# Covering an Aromatic Surface on a DUF192 Protein

How could a few helices cover a scatter of phenylalanine rings, most of them carried on loops? That was the problem posed by this site on an archaeal DUF192 domain-containing protein.

The target sequence: MPIITIYHKKKLLARKVKVCGTIFSRTLGLMFHAKLNSGEAILLVANQESIVQTSIHTFFVFFPIDVLWINEKKEIVDKKTVFPFHPLVSPKNPAKYVLELNKRTTTDISIGDSLDF

The starting design, an 80-residue minibinder with three helices: GLKKLVREIKKLMRKIAKPIFRKNPSLSEEVRKEIESRTEFIEKFLEKIAEEMEDDEETEEELAEAAKNLEKKLKELEKQ

In silico complex, binder last:
């Protein structure tokens, strides 16, 4: 699984981002993980910009996460904090990527901002 | 192997769901059905991984770690 680094306004947002590009890796997401370490995240990559393909659940995710929905131009289209065992969370607008990070890592990030990756 | 790990993970998932229901006795029947439906979906998905990703060492390592994490989480829930 590829590992990338993501920046926000030239500041490090996440150092070790696992890229989940397959149906299997996207569906697994953070299920069954004990935690995310500092600087860790996952990036779910959909086949196309979509609300449905970038909708997530947190069944068997045991810690709260910050979620950024990102379009193909790498602009943030939605942002939420999601708690464990939530059945369905969908973005307001179609996204290509879903970035999942520890709670409280996206405080200074706004809808409409660009990410670099 | 991968099929054995998936079988173990499925057992642990069911054991974890039980304490969650016990600690939230006011859950509606509709919520309980949704949790059951999602658990079944995840179980079927894991079975497909075991079938299609057989011999994939990275997947086997991830599921072994998953089983370890689930067992630890179950013990934490049973203490609360």
């Amino acid at each position: 699984m590829p590992i990338i680094t993501i920046y926000h306004k030239k500041k490090l947002l996440a150092r070790k981002v696992k890229v989940c590009g397959t149906i299997f890796s996207r569906t697994l997401g953070l299920m069954f993980h004990a935690k995310l370490n500092s600087g860790e995240a996952i990036l779910l990559v959909a086949n196309q910009e979509s609300i449905v393909q970038t909708s997530i659940h947190t069944f068997f995710v045991f810690f709260p996460i910050d979620v950024l929905w990102i379009n193909e131009k790498k602009e943030i289209v939605d942002k939420k904090t999601v708690f464990p065992f939530h059945p369905l969370v969908s973005p307001k607008n179609p996204a290509k990527y879903v970035l999942e990070l520890n709670k409280r890592t996206t405080t200074d990030i706004s809808i409409g901002d660009s990410l670099d990756f | 192997g991968l099929k054995k790990l998936v079988r173990e993970i499925k057992k642990l998932m069911r054991k974890i769901a039980k304490p969650i229901f016990r600690k939230n006795p006011s859950l509606s029947e509709e919520v309980r059905k949704e949790i059951e439906s999602r658990t079944e979906f995840i179980e079927k998905f894991l079975e497909k991984i075991a079938e299609e990703m057989e011999d994939d060492e990275e997947t086997e390592e991830e599921l072994a770690e998953a089983a370890k994490n689930l067992e630890k989480k179950l013990k934490e829930l049973e203490k609360q």

Every structure and binding effect here was predicted by computation; none was measured at the bench. Replacements were always made in the binder, each trial starting from the running best.

## Around the target's F32 and F59

Trial 1 combined I9L, M13L and F45N. I9 and M13 had rested on target F32, M13 also on F60, while F45 had covered target F24, T27 and L28. The variant ranked far worse, with no reliable binding mode. Trading a broad ring for a small polar amide was a plausible cause, though the leucines may have contributed.

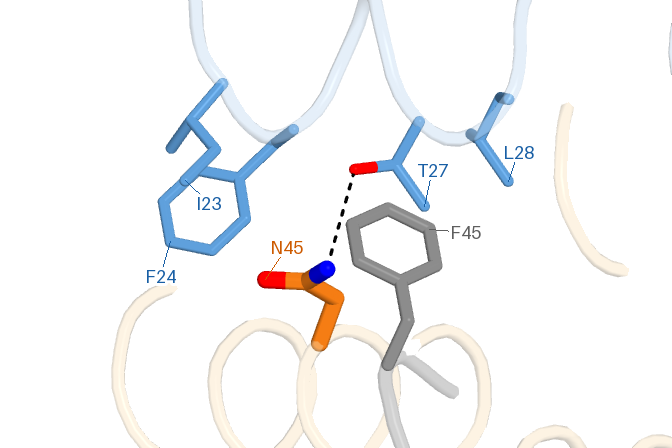
F45N beside target I23, F24, T27 and L28, with the old side chain gray, the new one orange and target residues blue. Here and below, any dashes link polar atoms that lie close in one sampled model; only those that persist from model to model count as bonds in the text.

Trial 2 brought E34R, R38M and N69K. E34 had touched target P87. R38 had met target F59 and hydrogen-bonded to P87's backbone; N69 had met target A34 and hydrogen-bonded to F32's backbone. The predicted loss was large, and the binder's placement uncertain. Disturbing those hydrogen bonds may have mattered.

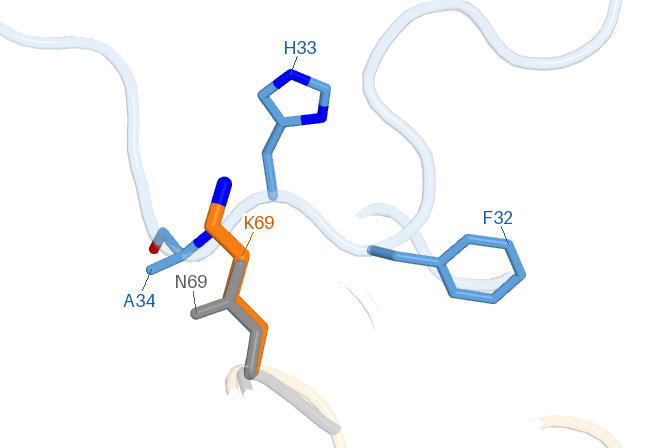
N69K, overlaid on the earlier pose, near target F32, H33 and A34.

In trial 3, R38Y came with M53Y, at a loop position touching target F24, and E58I, where glutamate had hydrogen-bonded to target M1's backbone. This design was far inferior by the score. Without a trustworthy pose, contacts could not explain why.

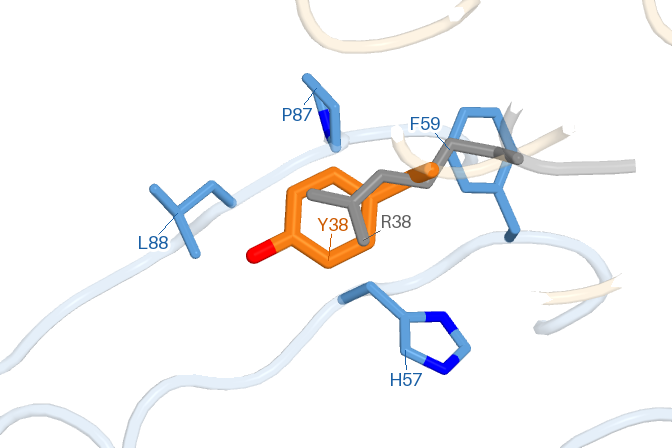
R38Y with target H57, F59, P87 and L88.

## Along the binder's second and third helices

Trial 4 made only I42V, in helix 2, where isoleucine had touched target M31 and F60. It ranked worse. Valine kept M31 but lost F60, suggesting that in this setting the shorter side chain fell out of reach.

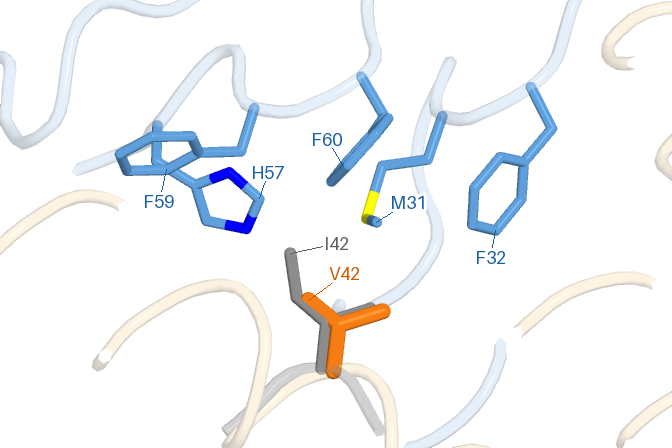
I42V among target M31, F32, H57, F59 and F60.

Trial 5 joined E52L, E58Y and L70A. E52 had lacked a steady partner, E58 had bonded to target M1, and L70 had spanned target F32 and F62. A large predicted loss followed, with no dependable pose. Alanine may have left a hollow between those rings, but it was not tested alone.

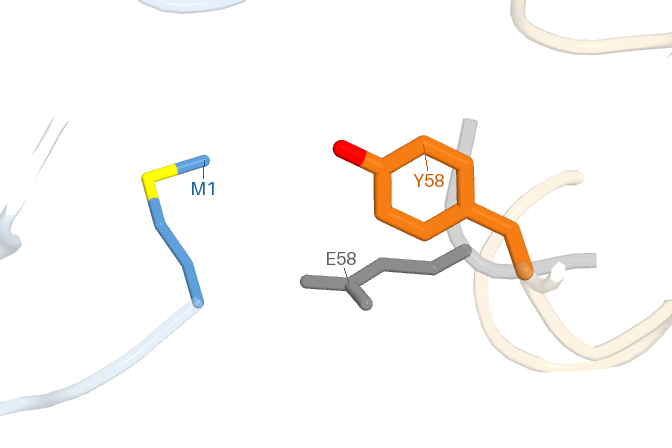
E58Y, overlaid on the earlier pose, near target M1.

Trial 6, still working from the starting design, made E34T, R38G and M53K, at positions facing target P87, F59 and F24. It ranked better and became the running best. T34 and K53 kept their predecessors' partners. G38 gave up the backbone hydrogen bond and only grazed F59, while binder T39 gained target F60. Perhaps removing the bulky arginine let helix 2 settle against the target's loop.

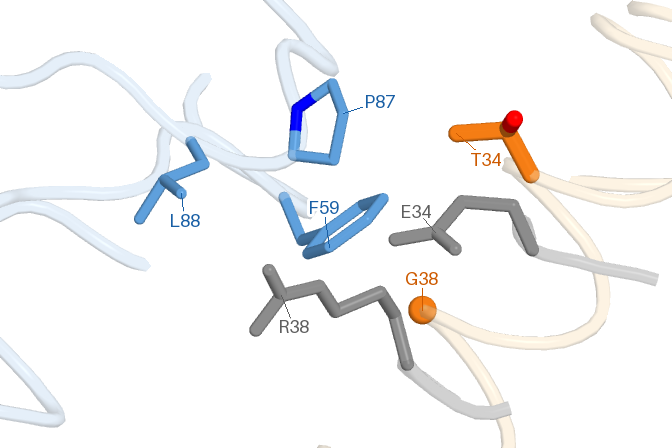
R38G and E34T beside target F59, P87 and L88.

Trial 7 tried I49F and K53I, both at contacts with target F24, and N69L, at the hydrogen bond to target F32. The result ranked far worse. F49 held F24, but I53 let go. L69 lay against target F32, H33 and A34, yet its side chain could form no hydrogen bond, and binder I9 and L46 lost F32. A looser fit around that ring seemed a likely cost.

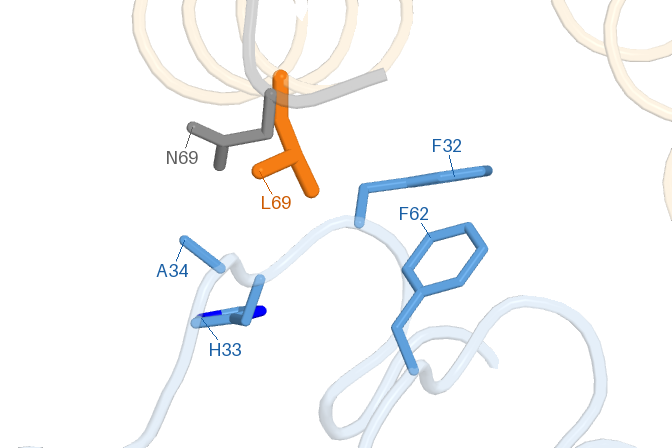
N69L with target F32, H33, A34 and F62.

Trial 8 enlarged another neighbor of target F32 through L46F. It brought a predicted loss. The new ring reached target L28, M31 and F32, and contacts appeared elsewhere, but binder I9, N69 and L70 lost target F32, A34 and F62, respectively. The extra bulk probably displaced well-fitted neighbors.

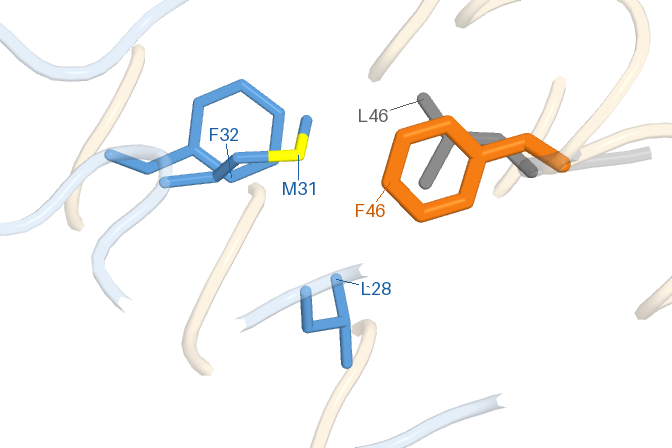
L46F against target L28, M31 and F32.

## From the target's F85 across to F24

Trial 9 made I20M in helix 1, where isoleucine had touched target F85. This gave a predicted gain and was carried forward. The partner stayed the same, so contacts alone offered no explanation; flexible, unbranched methionine may have followed the ring's face more closely.

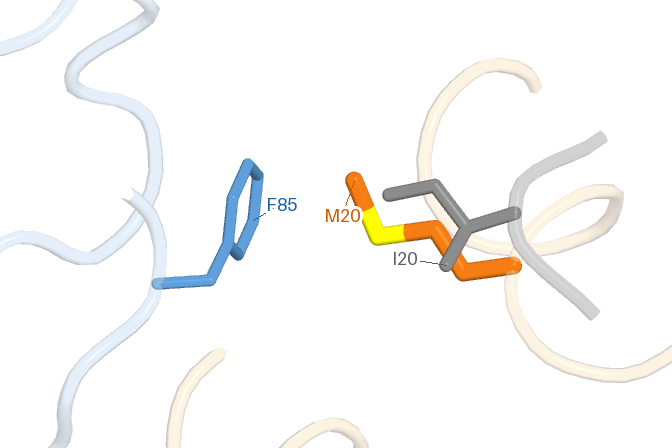
I20M beside target F85.

Trial 10 revisited I42V, alongside T59V and K72A. By then I42 touched only target M31, and neither T59 nor K72 had a steady partner. Superior by the score, this became the running best. V42 reached target M31 and F60, V59 met target F24, and binder F41 gained target H57; A72 remained unengaged. Why the contrast with trial 4? Valine may have suited the altered helix 2, or its companions may have supplied the benefit.

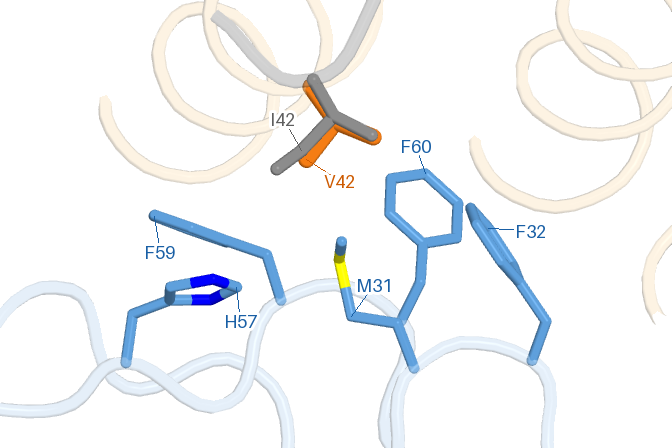
I42V with target M31, F32, H57, F59 and F60.

Trial 11 combined V59A, E62L and N69F. The old residues had, respectively, touched target F24, formed a salt bridge with target K18 and bonded to target F32's backbone. The variant ranked worse. A59 retained F24, L62 met target F24 and L28, and F69 spread over target F32, H33, A34 and F62. The added nonpolar contact apparently did not repay the polar interactions surrendered.

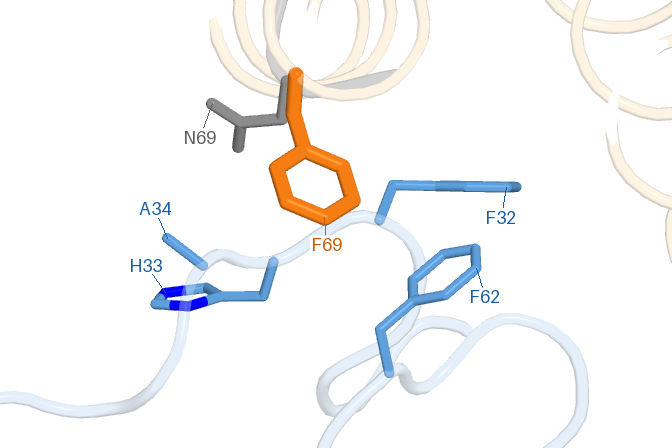
N69F near target F32, H33, A34 and F62.

Trial 12 made M20I at target F85, V42I at target M31 and F60, and I49V at target F24. It was inferior by the score. I20 and V49 kept their partners, I42 exchanged F60 for target F59, and binder F41 and L46 lost target H57 and F32, respectively. Given trial 9, removing methionine probably explained part of the decline.

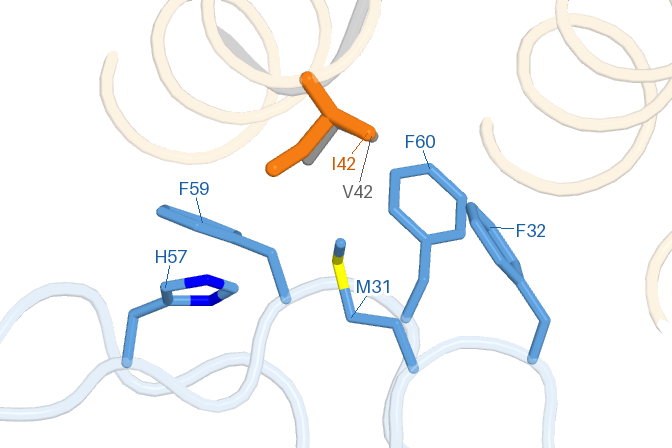
V42I among target M31, F32, H57, F59 and F60.

Trial 13 reversed a charge with E62K, at the salt bridge to target K18. The ranking was essentially unchanged, and the running best stayed. K62 merely brushed target M1 and L28. The bridge therefore seemed to be worth little, as is common when water competes for both charges. That shifted suspicion in trial 11 toward the other changes.

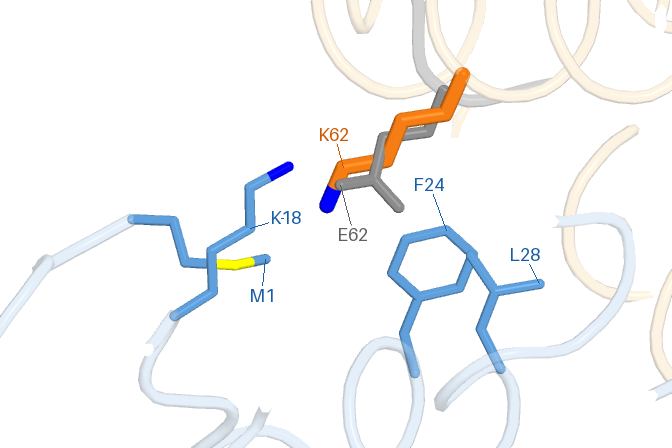
E62K with target M1, K18, F24 and L28.

## Around the target's F59, F60 and F62

Trial 14 introduced G38T, V42L and I49Y. G38 had skimmed target F59, V42 had touched target M31 and F60, and I49 had met target F24. The predicted loss was large. Yet T38 now rested on F59, L42 added target H57 and F59, and Y49 added target L28. Elsewhere some contacts formed, while binder T34, F41 and F45 lost target F59, H57 and M31, respectively. Together, the larger side chains may have pushed helix 2 out of position.

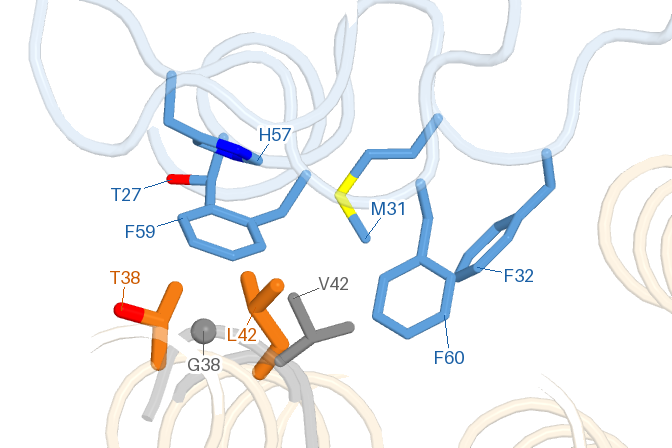
V42L and G38T with target T27, M31, F32, H57, F59 and F60.

Trial 15 made M20Q, E58R and K73D, where the old partners were target F85, M1 and F62, respectively. It ranked far worse. Q20 had no steady contact, and R58 and D73 scarcely reached their partners. Glutamine's amide probably suited a ring less than methionine did, while aspartate lacked the long hydrocarbon stretch that lysine could lay against F62.

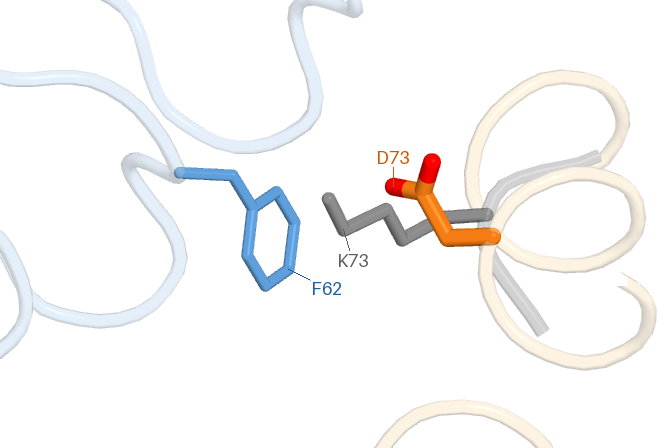
K73D beside target F62.

Trial 16 brought A17V, L63F and A67V, all at positions without steady target contact. A predicted gain made this the running best. V17 reached target F60, and both F63 and binder I49 gained target L28, while V67 stayed off the interface. Extending the existing nonpolar patches plausibly helped, though no replacement was isolated.

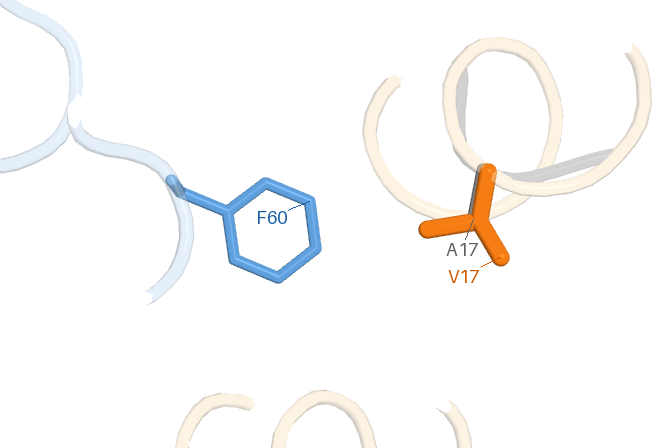
A17V beside target F60.

Trial 17 combined T39S, A66V and L70E. T39 had touched target F60, A66 target F32, and L70 target F32 and F62. By the score it was far inferior, and the binder could not be placed reliably. A carboxylate between aromatic rings was a likely liability, possibly compounded by crowding from valine.

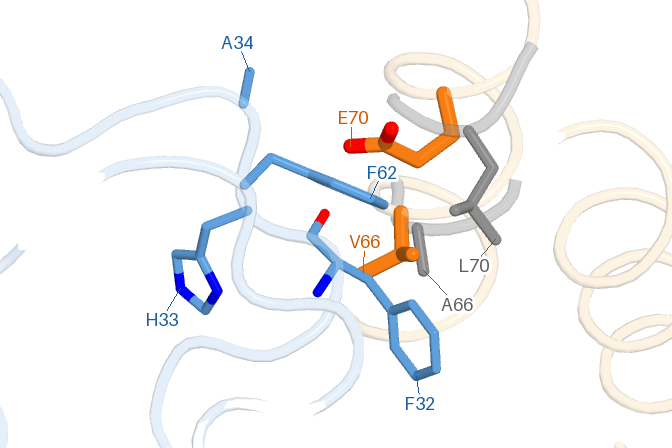
L70E and A66V, overlaid on the earlier pose, near target F32, H33, A34 and F62.

## The whole interface

The design from trial 16 was best overall, ranking far better than the start, with a confidently predicted interface. It carried A17V, I20M, E34T, R38G, I42V, M53K, T59V, L63F, A67V and K72A.

Its sequence: GLKKLVREIKKLMRKIVKPMFRKNPSLSEEVRKTIESGTEFVEKFLEKIAEEKEDDEEVEEEFAEAVKNLEAKLKELEKQ

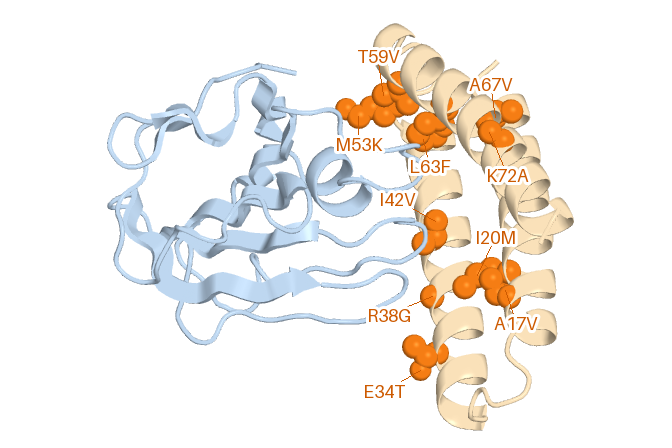
The final complex, with the target pale blue, the binder pale orange and side chains differing from the start as orange spheres.

So what did this target want? The predictions favored closely fitted nonpolar side chains. Binder I9, M13, L46, A66 and L70 surrounded target F32, while binder M13, V17, T39 and V42 covered target F60. Binder F45, I49 and F63 lay on the target helix bearing F24 and L28. Binder I16, L70 and the long K73 met target F62, and methionine was preferred to isoleucine at binder position 20, against target F85.

Among polar contacts, the predictions favored keeping binder N69 bonded to the target backbone, although it was never replaced alone; the salt bridge appeared dispensable. They also favored designs with small residues at binder positions 38 and 42. They disfavored phenylalanine at 46, and combinations that crowded helix 2 or put amides or acids in place of the ring-covering residues at 20, 45, 70 and 73.